The target is the S1 motif domain of exoribonuclease 2 from Vibrio vulnificus.

Target sequence: QTLFTGEIFDINRAGMRIRLLENGAAAFIPGSLIIDNKERIECNGDLGTVSIDKEVVYKLGDVLEVVLADVNQENRSLVAKPT

Starting minibinder sequence: GVEDLKEVLKKAEEEIKEYVEAMRDDERAEAEIFNVVSYLAKQRISEEEREEAKEFIRKKVKEYLSQ

Co-folded model of the target and the binder:
């Protein structure tokens, strides 16, 4: 449950990629872990935005607090979710 | 609590297809899709079923990315 600080460097239809400021690691935040209702969320790679109920909540370059959803990754790719 | 493994894997395969479509051109896609889909699936199945699910998901991620 350690808190990390992530900076968003990529957004696609599935979610967003962040770089953890504390250690430089990359993590992926799937849209379903941002809000557990995929009809309310839109991750738009062309605009570089994530919207909930048609209002932008994240954009490229934003910083957010996250926790790691799985800390024992064999392939060095992390899954994170917002706090 | 836990859901039927066959239904969980059917949903996982559909999620893999969606993630592949969104991410196939990224070198990180295989690892990211595997990790996300495996994480979501393991929340819905018993501990005994986790390795079987991971192997299924690993195979399908590679299969769809190679298409």
């Amino acid at each position: 449950q350690t808190l990390f600080t992530g900076e968003i460097f990529d957004i696609n239809r599935a979610g967003m990629r962040i770089r953890l400021l504390e250690n430089g690691a990359a993590a992926f935040i799937p849209g379903s872990l941002i809000i557990d209702n995929k009809e309310r969320i839109e991750c738009n790679g062309d605009l570089g935005t994530v919207s909930i109920d048609k209002e932008v909540v994240y954009k490229l370059g934003d910083v957010l607090e996250v926790v790691l959803a799985d800390v024992n990754q064999e392939n060095r790719s992390l899954v994170a979710k917002p706090t | 609590g836990v859901e039927d493994l066959k239904e969980v894997l059917k949903k996982a395969e559909e999620e893999i297809k969606e993630y592949v479509e969104a991410m196939r051109d990224d070198e990180r896609a295989e690892a990211e899709i595997f990790n996300v889909v495996s994480y979501l699936a393991k929340q819905r199945i018993s501990e005994e079923e986790r390795e079987e699910a991971k192997e299924f998901i690993r195979k399908k991620v590679k299969e769809y990315l190679s298409q």

Nothing here is measured; every structure and outcome is a prediction.

Binder D26 forms a salt bridge with target R17 near the like-charged D10, and binder V36 rests against target F28, P30 and V79. Would D26->S/V36->W change predicted binding relative to the starting design, the first parent sequence?

Result: Yes, predicted binding is far weaker, and the candidate cannot be placed reliably on the target. Losing the salt bridge or crowding the interface with tryptophan could be responsible.

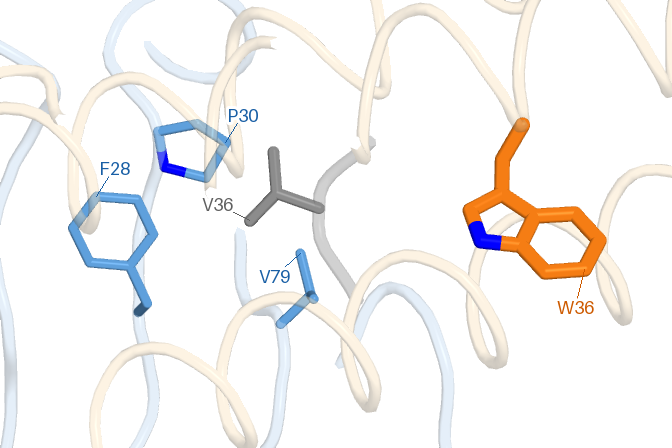
V36->W laid onto the parent's pose, with the old side chain gray, the new one orange and target F28, P30 and V79 blue. Dashes in these pictures mark polar contacts in a single prediction; only those that persist from model to model count as bonds in the text.

Binder N35 hydrogen-bonds to target N75 and the S77 backbone, beside binder V36 on the target's F28 patch. Binder K54, in helix 3, grazes target E74. How does N35->G/V36->I/K54->H alter recognition of the target?

Result: Predicted recognition worsens greatly, with no dependable binding mode. Glycine removes the hydrogen-bonding side chain and may loosen helix 2, though its effect is not isolated.

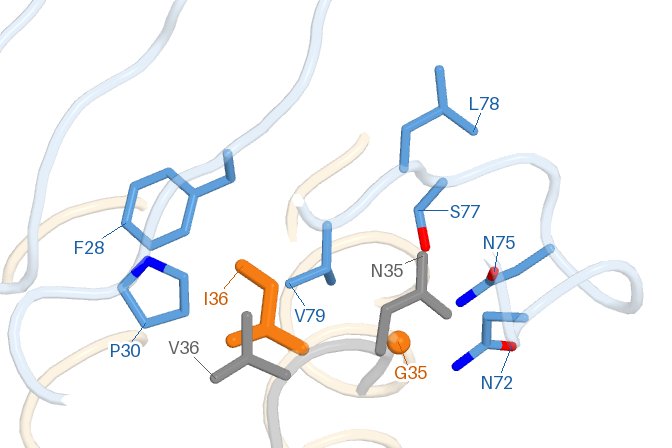
N35->G/V36->I with target F28, P30, N75, S77 and V79.

Binder E3 and E15 make no lasting target contact, while N35 bonds to target N75 and S77. Do you expect E3->K/E15->M/N35->M to hold the target more firmly than the parent sequence does?

Result: No, the predicted hold is far weaker, and the placement is uncertain. The loss of N35's hydrogen bonds is the likeliest cause.

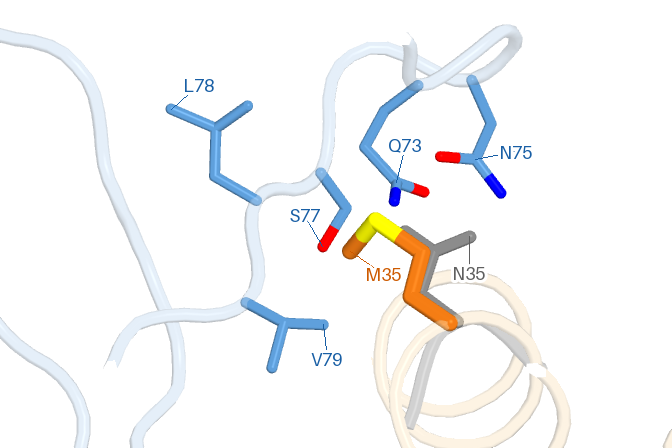
N35->M laid onto the parent's pose, near target N75, S77 and V79.

In helix 2, binder A41 has no stable target partner, unlike N35 with its bonds to target N75 and S77. What verdict describes the predicted binding consequence of N35->H/A41->V?

Result: Improvement. H35 keeps the bond to the target's S77 backbone, hydrogen-bonds to D70 and the S77 side chain, and nestles against D70, V71, N72, S77, L78 and V79. V41 makes no steady contact, so the gain probably comes from histidine, whose ring both fills space and forms polar bonds. This candidate becomes the parent sequence.

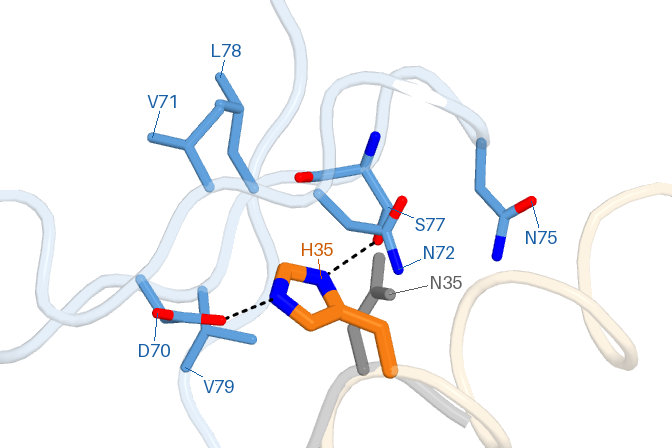
N35->H among target D70, V71, N72, N75, S77, L78 and V79.

Binder F34 brushes target N72 and N75, binder Y39 lies against target A69 and D70, and binder K42 pairs with that same D70. True or false: with F34->I/Y39->L/K42->M, the binder is predicted to bind less well than the parent sequence?

Result: True. L39 touches target D70 and V79, but I34 and M42 have no lasting contacts, and binder V36 loses target V79. Removing the salt bridge and the broad tyrosine ring may both contribute.

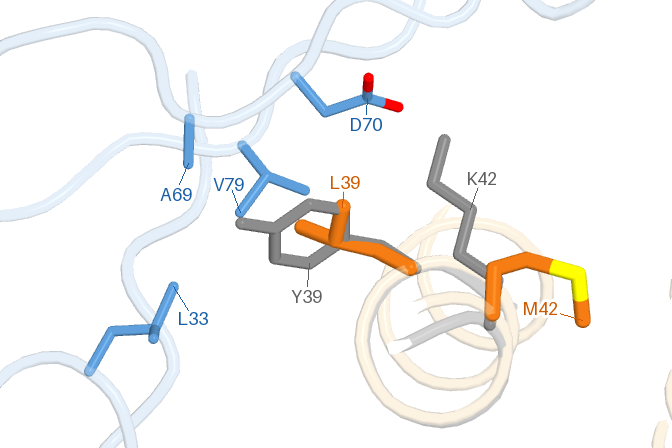
Y39->L/K42->M with target L33, A69, D70 and V79.

Neither binder E3, near the N-terminus, nor K11, in helix 1, steadily touches the target. Would E3->K/K11->E bind any differently from the parent sequence?

Result: No, predicted binding is essentially the same. The new residues also lack target partners, which probably explains why both charge reversals are tolerated. The parent sequence stays.

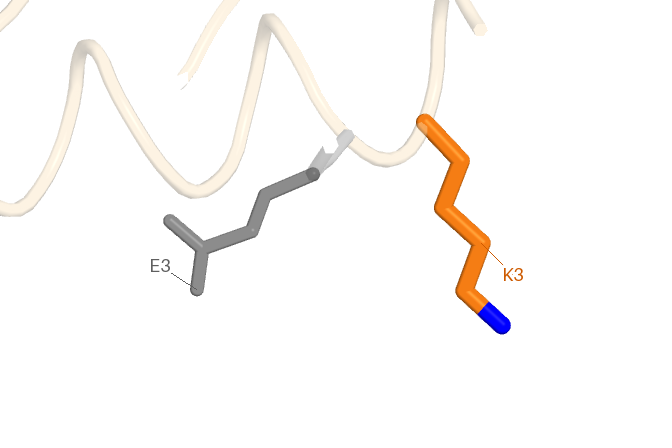
E3->K, with the parent laid onto the new pose and no target residue close enough to draw.

Binder M23 lightly touches target N12, and binder H35 bonds to target D70 and S77. How does M23->S/H35->L alter recognition of the target?

Result: Predicted recognition worsens sharply, and no trustworthy complex emerges. Leucine cannot supply histidine's hydrogen bonds, a plausible cause, although shrinking M23 may also matter.

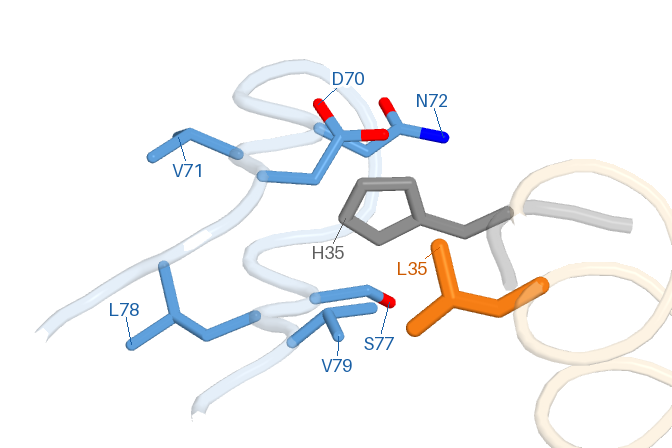
H35->L with target D70, N72, S77 and V79.

Binder F34 skims target N72 and N75, while binder L40 just reaches target S32 and L33. In your view, does F34->Y/L40->V leave the target more firmly bound than the parent sequence does?

Result: No, less firmly in the prediction. Y34 grazes only target N75 and V40 only target S32. Valine may be too short to reach target L33, and a new salt bridge from binder R44 to target D36 evidently does not compensate.

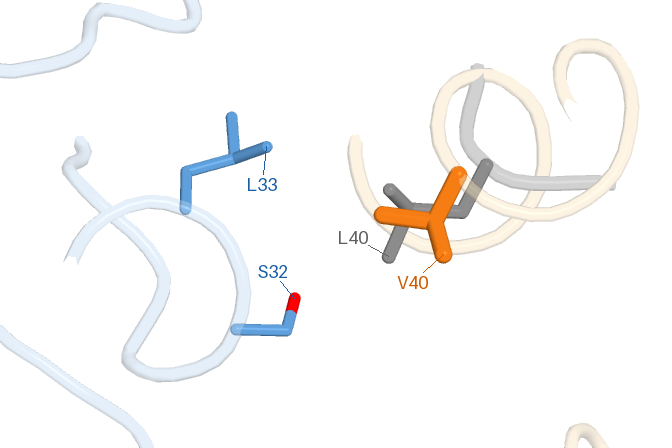
L40->V beside target S32 and L33.

Binder A31 sits against target N75, and binder H35 fills the site between target D70 and S77. Which verdict sums up the predicted effect of A31->W/H35->N on binding?

Result: Decline, and a large one. W31 leans on target R76, while N35 returns to bonding with target N75 and the S77 backbone. Giving up histidine's packing probably hurts, and the bulky tryptophan may add to the cost.

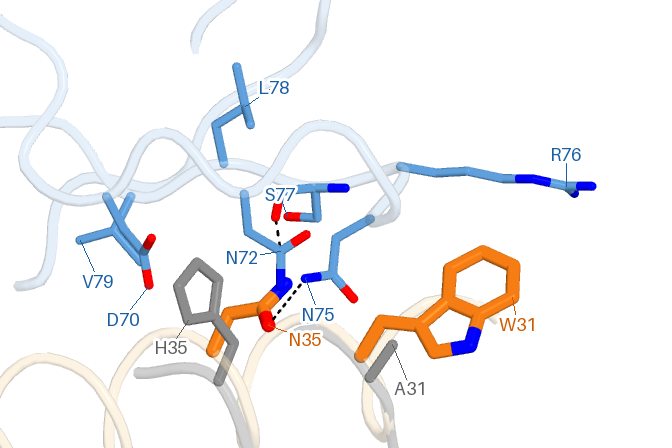
A31->W/H35->N with target D70, N75, R76 and S77.

Binder V2 has no steady target contact, E21 forms a salt bridge with target R13, and binder H35 bonds to target D70 and S77. True or false: V2->E/E21->D/H35->M no longer binds as well as the parent sequence?

Result: True, it is predicted to bind far less well. E2 makes no lasting contact and D21 keeps the bridge. M35 lies against target N72, S77, L78 and V79 without hydrogen bonds, suggesting that nonpolar bulk alone is insufficient here.

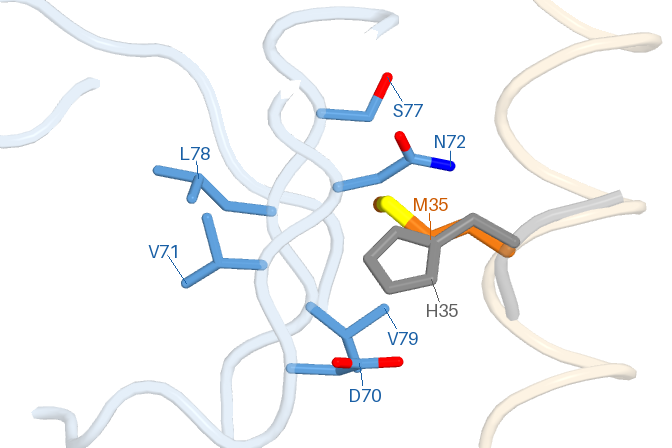
H35->M with target D70, N72, S77, L78 and V79.

Binder E21 pairs with target R13, and binder L40 brushes target S32 and L33. Would E21->R/L40->I change how strongly the target is bound?

Result: Yes, modelled binding is weaker. R21 puts a positive charge beside target R13, and I40 grazes only target S32. Charge repulsion and the lost touch on target L33 are both plausible reasons.

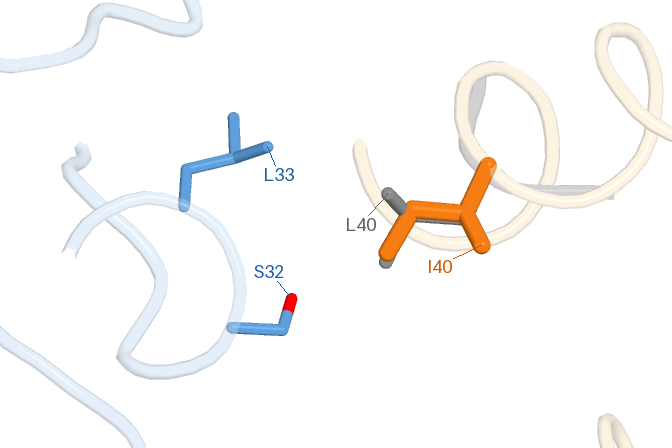
L40->I beside target S32 and L33.

The parent sequence still has E21 bridging to target R13, and its L40 only skims target S32 and L33. How does E21->M/L40->F alter recognition?

Result: Predicted recognition improves. F40 settles against target P30 and L33, while M21 only grazes target R13 and binder V36 loses target V79. An aromatic ring on this nonpolar patch probably outweighs the lost salt bridge, though the edits are not tested separately. Both enter the parent sequence.

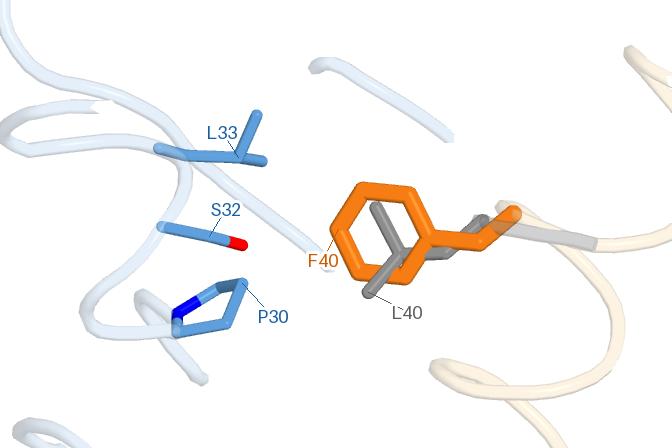
L40->F with target P30, S32 and L33.

Binder M21 lightly touches target R13, and binder F40 covers target P30 and L33. Would you expect M21->L/F40->Y to grip the target more firmly than the parent sequence?

Result: No, the computed grip is weaker. L21 still grazes target R13. Y40 hydrogen-bonds to target S32 and keeps L33 but leaves P30, so satisfying the hydroxyl may draw the ring away from useful packing.

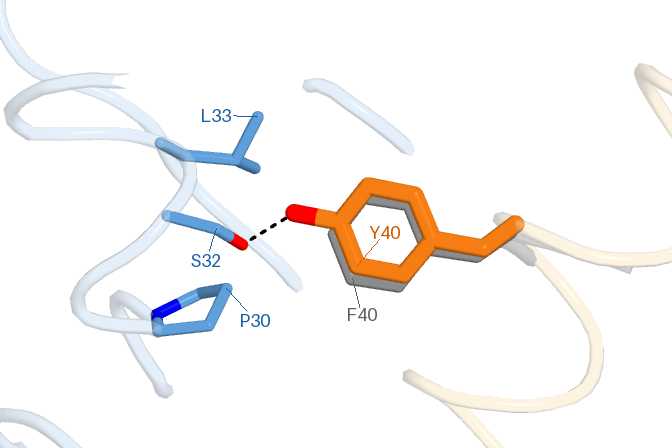
F40->Y with target P30, S32 and L33.

Binder D26, in a loop, pairs with target R17. Binder H35 bonds to target D70 and S77, and binder F40 rests on target P30 and L33. What does D26->Q/H35->S/F40->N do to predicted binding?

Result: Decline. The drop is large, and the binder has no reliable placement. Removing a charge and both rings together probably strips away too much of the interface.

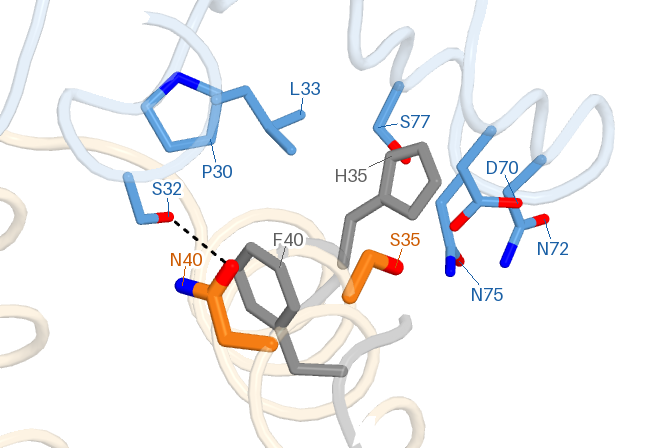
H35->S/F40->N with target P30, L33, D70 and S77.

Binder H35 occupies the site at target D70 and S77, and its neighbour V36 meets target F28 and P30. True or false: H35->S/V36->A binds less well than the parent sequence?

Result: True, predicted binding weakens. The binder shifts: S35 touches target F28 and bonds to N72, while binder A36 makes a backbone hydrogen bond with target S32. Binder Y19 and M23 both leave target F28. The larger side chains at 35 and 36 may be what holds helix 2 in position.

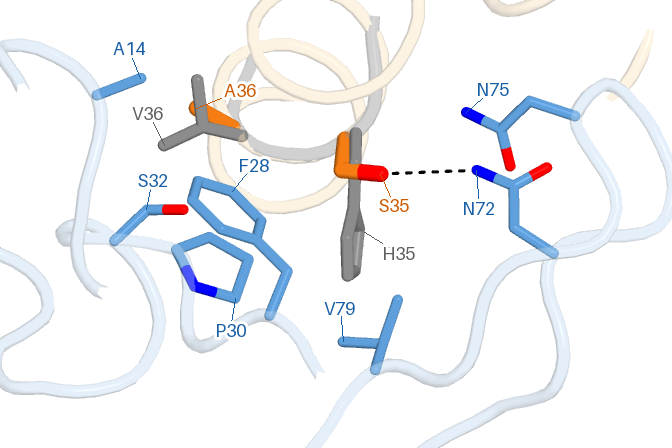
H35->S/V36->A, with the parent laid onto the new pose, near target F28, P30, S32 and N72.

Binder A31 touches target N75, binder E32 forms a salt bridge with target R17, and binder Y39 lies on target A69 and D70. Would A31->L/E32->W/Y39->R bind differently from the parent sequence?

Result: Yes, far more weakly by prediction, with no credible docked arrangement. The lost salt bridge, added bulk and replaced tyrosine could each contribute.

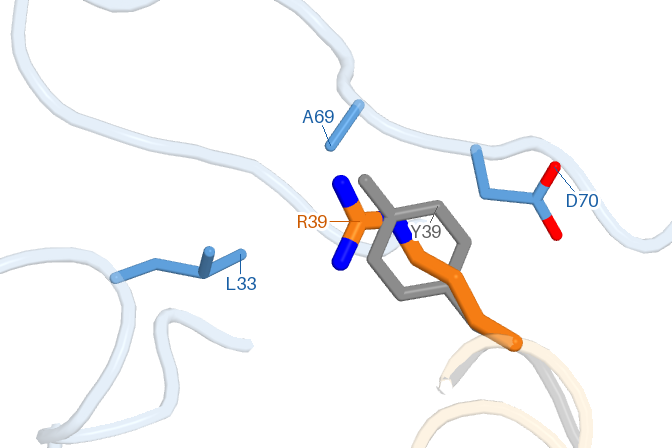
Y39->R laid onto the parent's pose, near target L33, A69 and D70.

Binder M21 just reaches target R13, while binder F40 presses against target P30 and L33. How does the swap M21->F/F40->M alter recognition?

Result: Predicted recognition worsens. F21 rests against target R13, and binder M40 retains target P30 and L33, so the contacts alone do not explain it. Flexible methionine may cover the patch less well than a rigid ring.

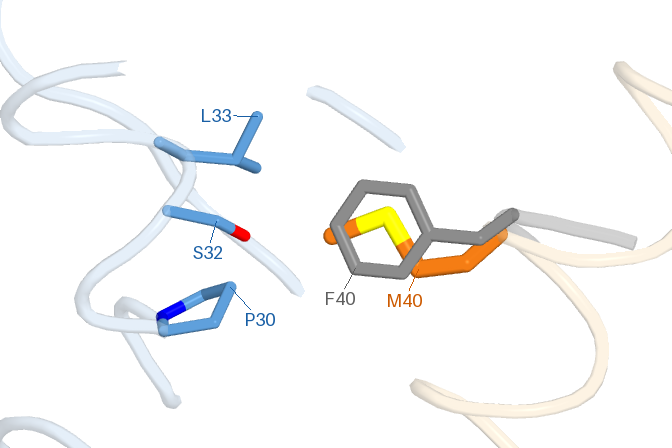
F40->M with target P30, S32 and L33.

In the parent sequence, E15 now forms a salt bridge with target K38, and binder F40 covers target P30 and L33. Do you think E15->Q/F40->I holds the target more firmly?

Result: No, far less firmly in the model. Q15 has no lasting partner, I40 only brushes target S32, and binder Y19 and M23 lose target F28. Isoleucine seems unable to span the patch, and the missing salt bridge may compound that.

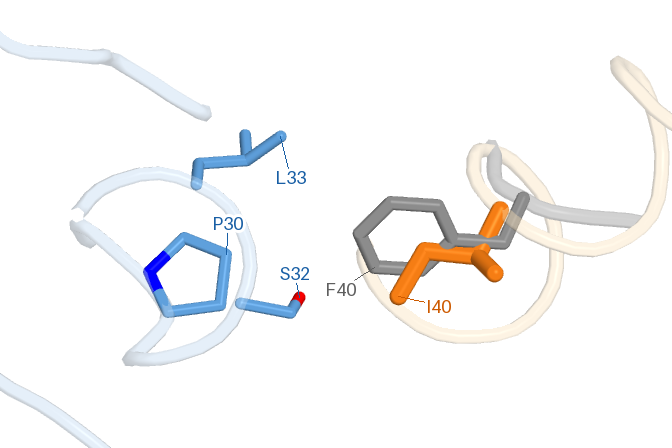
F40->I with target P30, S32 and L33.

Binder V2 and S46 lie in loops and K11 in helix 1, all without steady target contacts. What verdict captures the predicted binding consequence of V2->E/K11->E/S46->L?

Result: Improvement. None of the new residues steadily touches the target, and although binder E32 gains packing against target R17, the contacts offer no clear explanation. This candidate becomes the parent sequence.

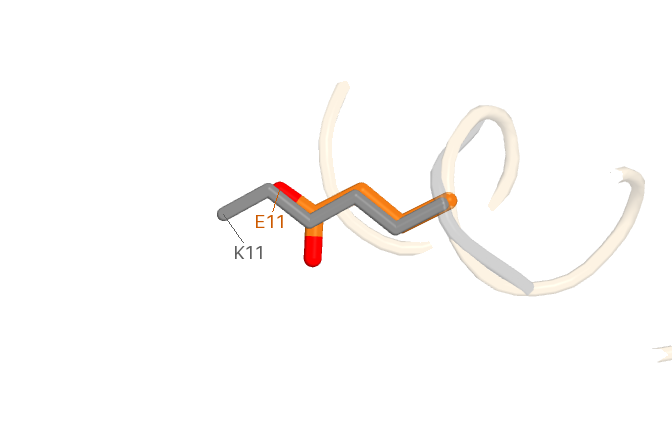
K11->E, with no target residue close enough to draw.

That candidate is the best overall. It carries V2->E/K11->E/E21->M/N35->H/L40->F/A41->V/S46->L, has a confidently modelled interface and is predicted to bind far better than the starting design.

Final sequence: GEEDLKEVLKEAEEEIKEYVMAMRDDERAEAEIFHVVSYFVKQRILEEEREEAKEFIRKKVKEYLSQ

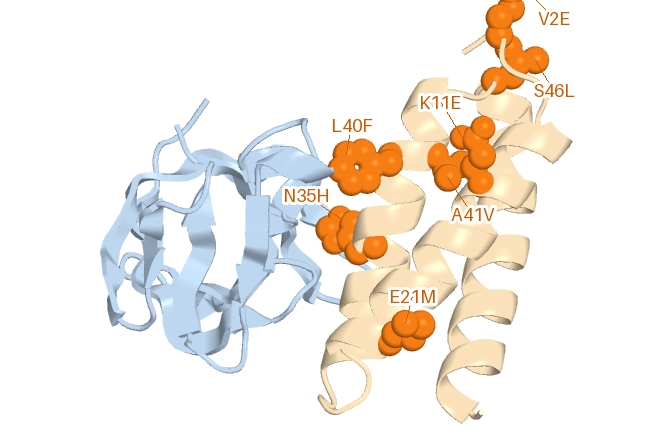
The whole final complex, with the target pale blue, the binder pale orange and side chains that differ from the start as orange spheres.

The predictions favour an interface carried by binder helix 2. At position 35 they favour histidine, which combines broad packing with hydrogen bonds to target D70 and S77. At binder position 40 they favour phenylalanine, a nonpolar ring spanning target P30 and L33. Nearby, the best design keeps a compact V36 on target P30, an aromatic Y39 on target A69 and D70, and a positive K42 paired with that aspartate. The binder's acidic D26 and E32 engage target R17, while its Y19, A22 and M23 cover the nonpolar surface around target A14 and F28.

The predictions disfavour small or purely nonpolar side chains at binder position 35, and aliphatic or polar replacements at 40, even tyrosine. Candidates that remove the charges facing target R17 or D70, put a positive charge beside target R13, or add tryptophan at binder position 31, 32 or 36 also fare worse. Because every candidate combines edits, these preferences for individual positions remain inferences.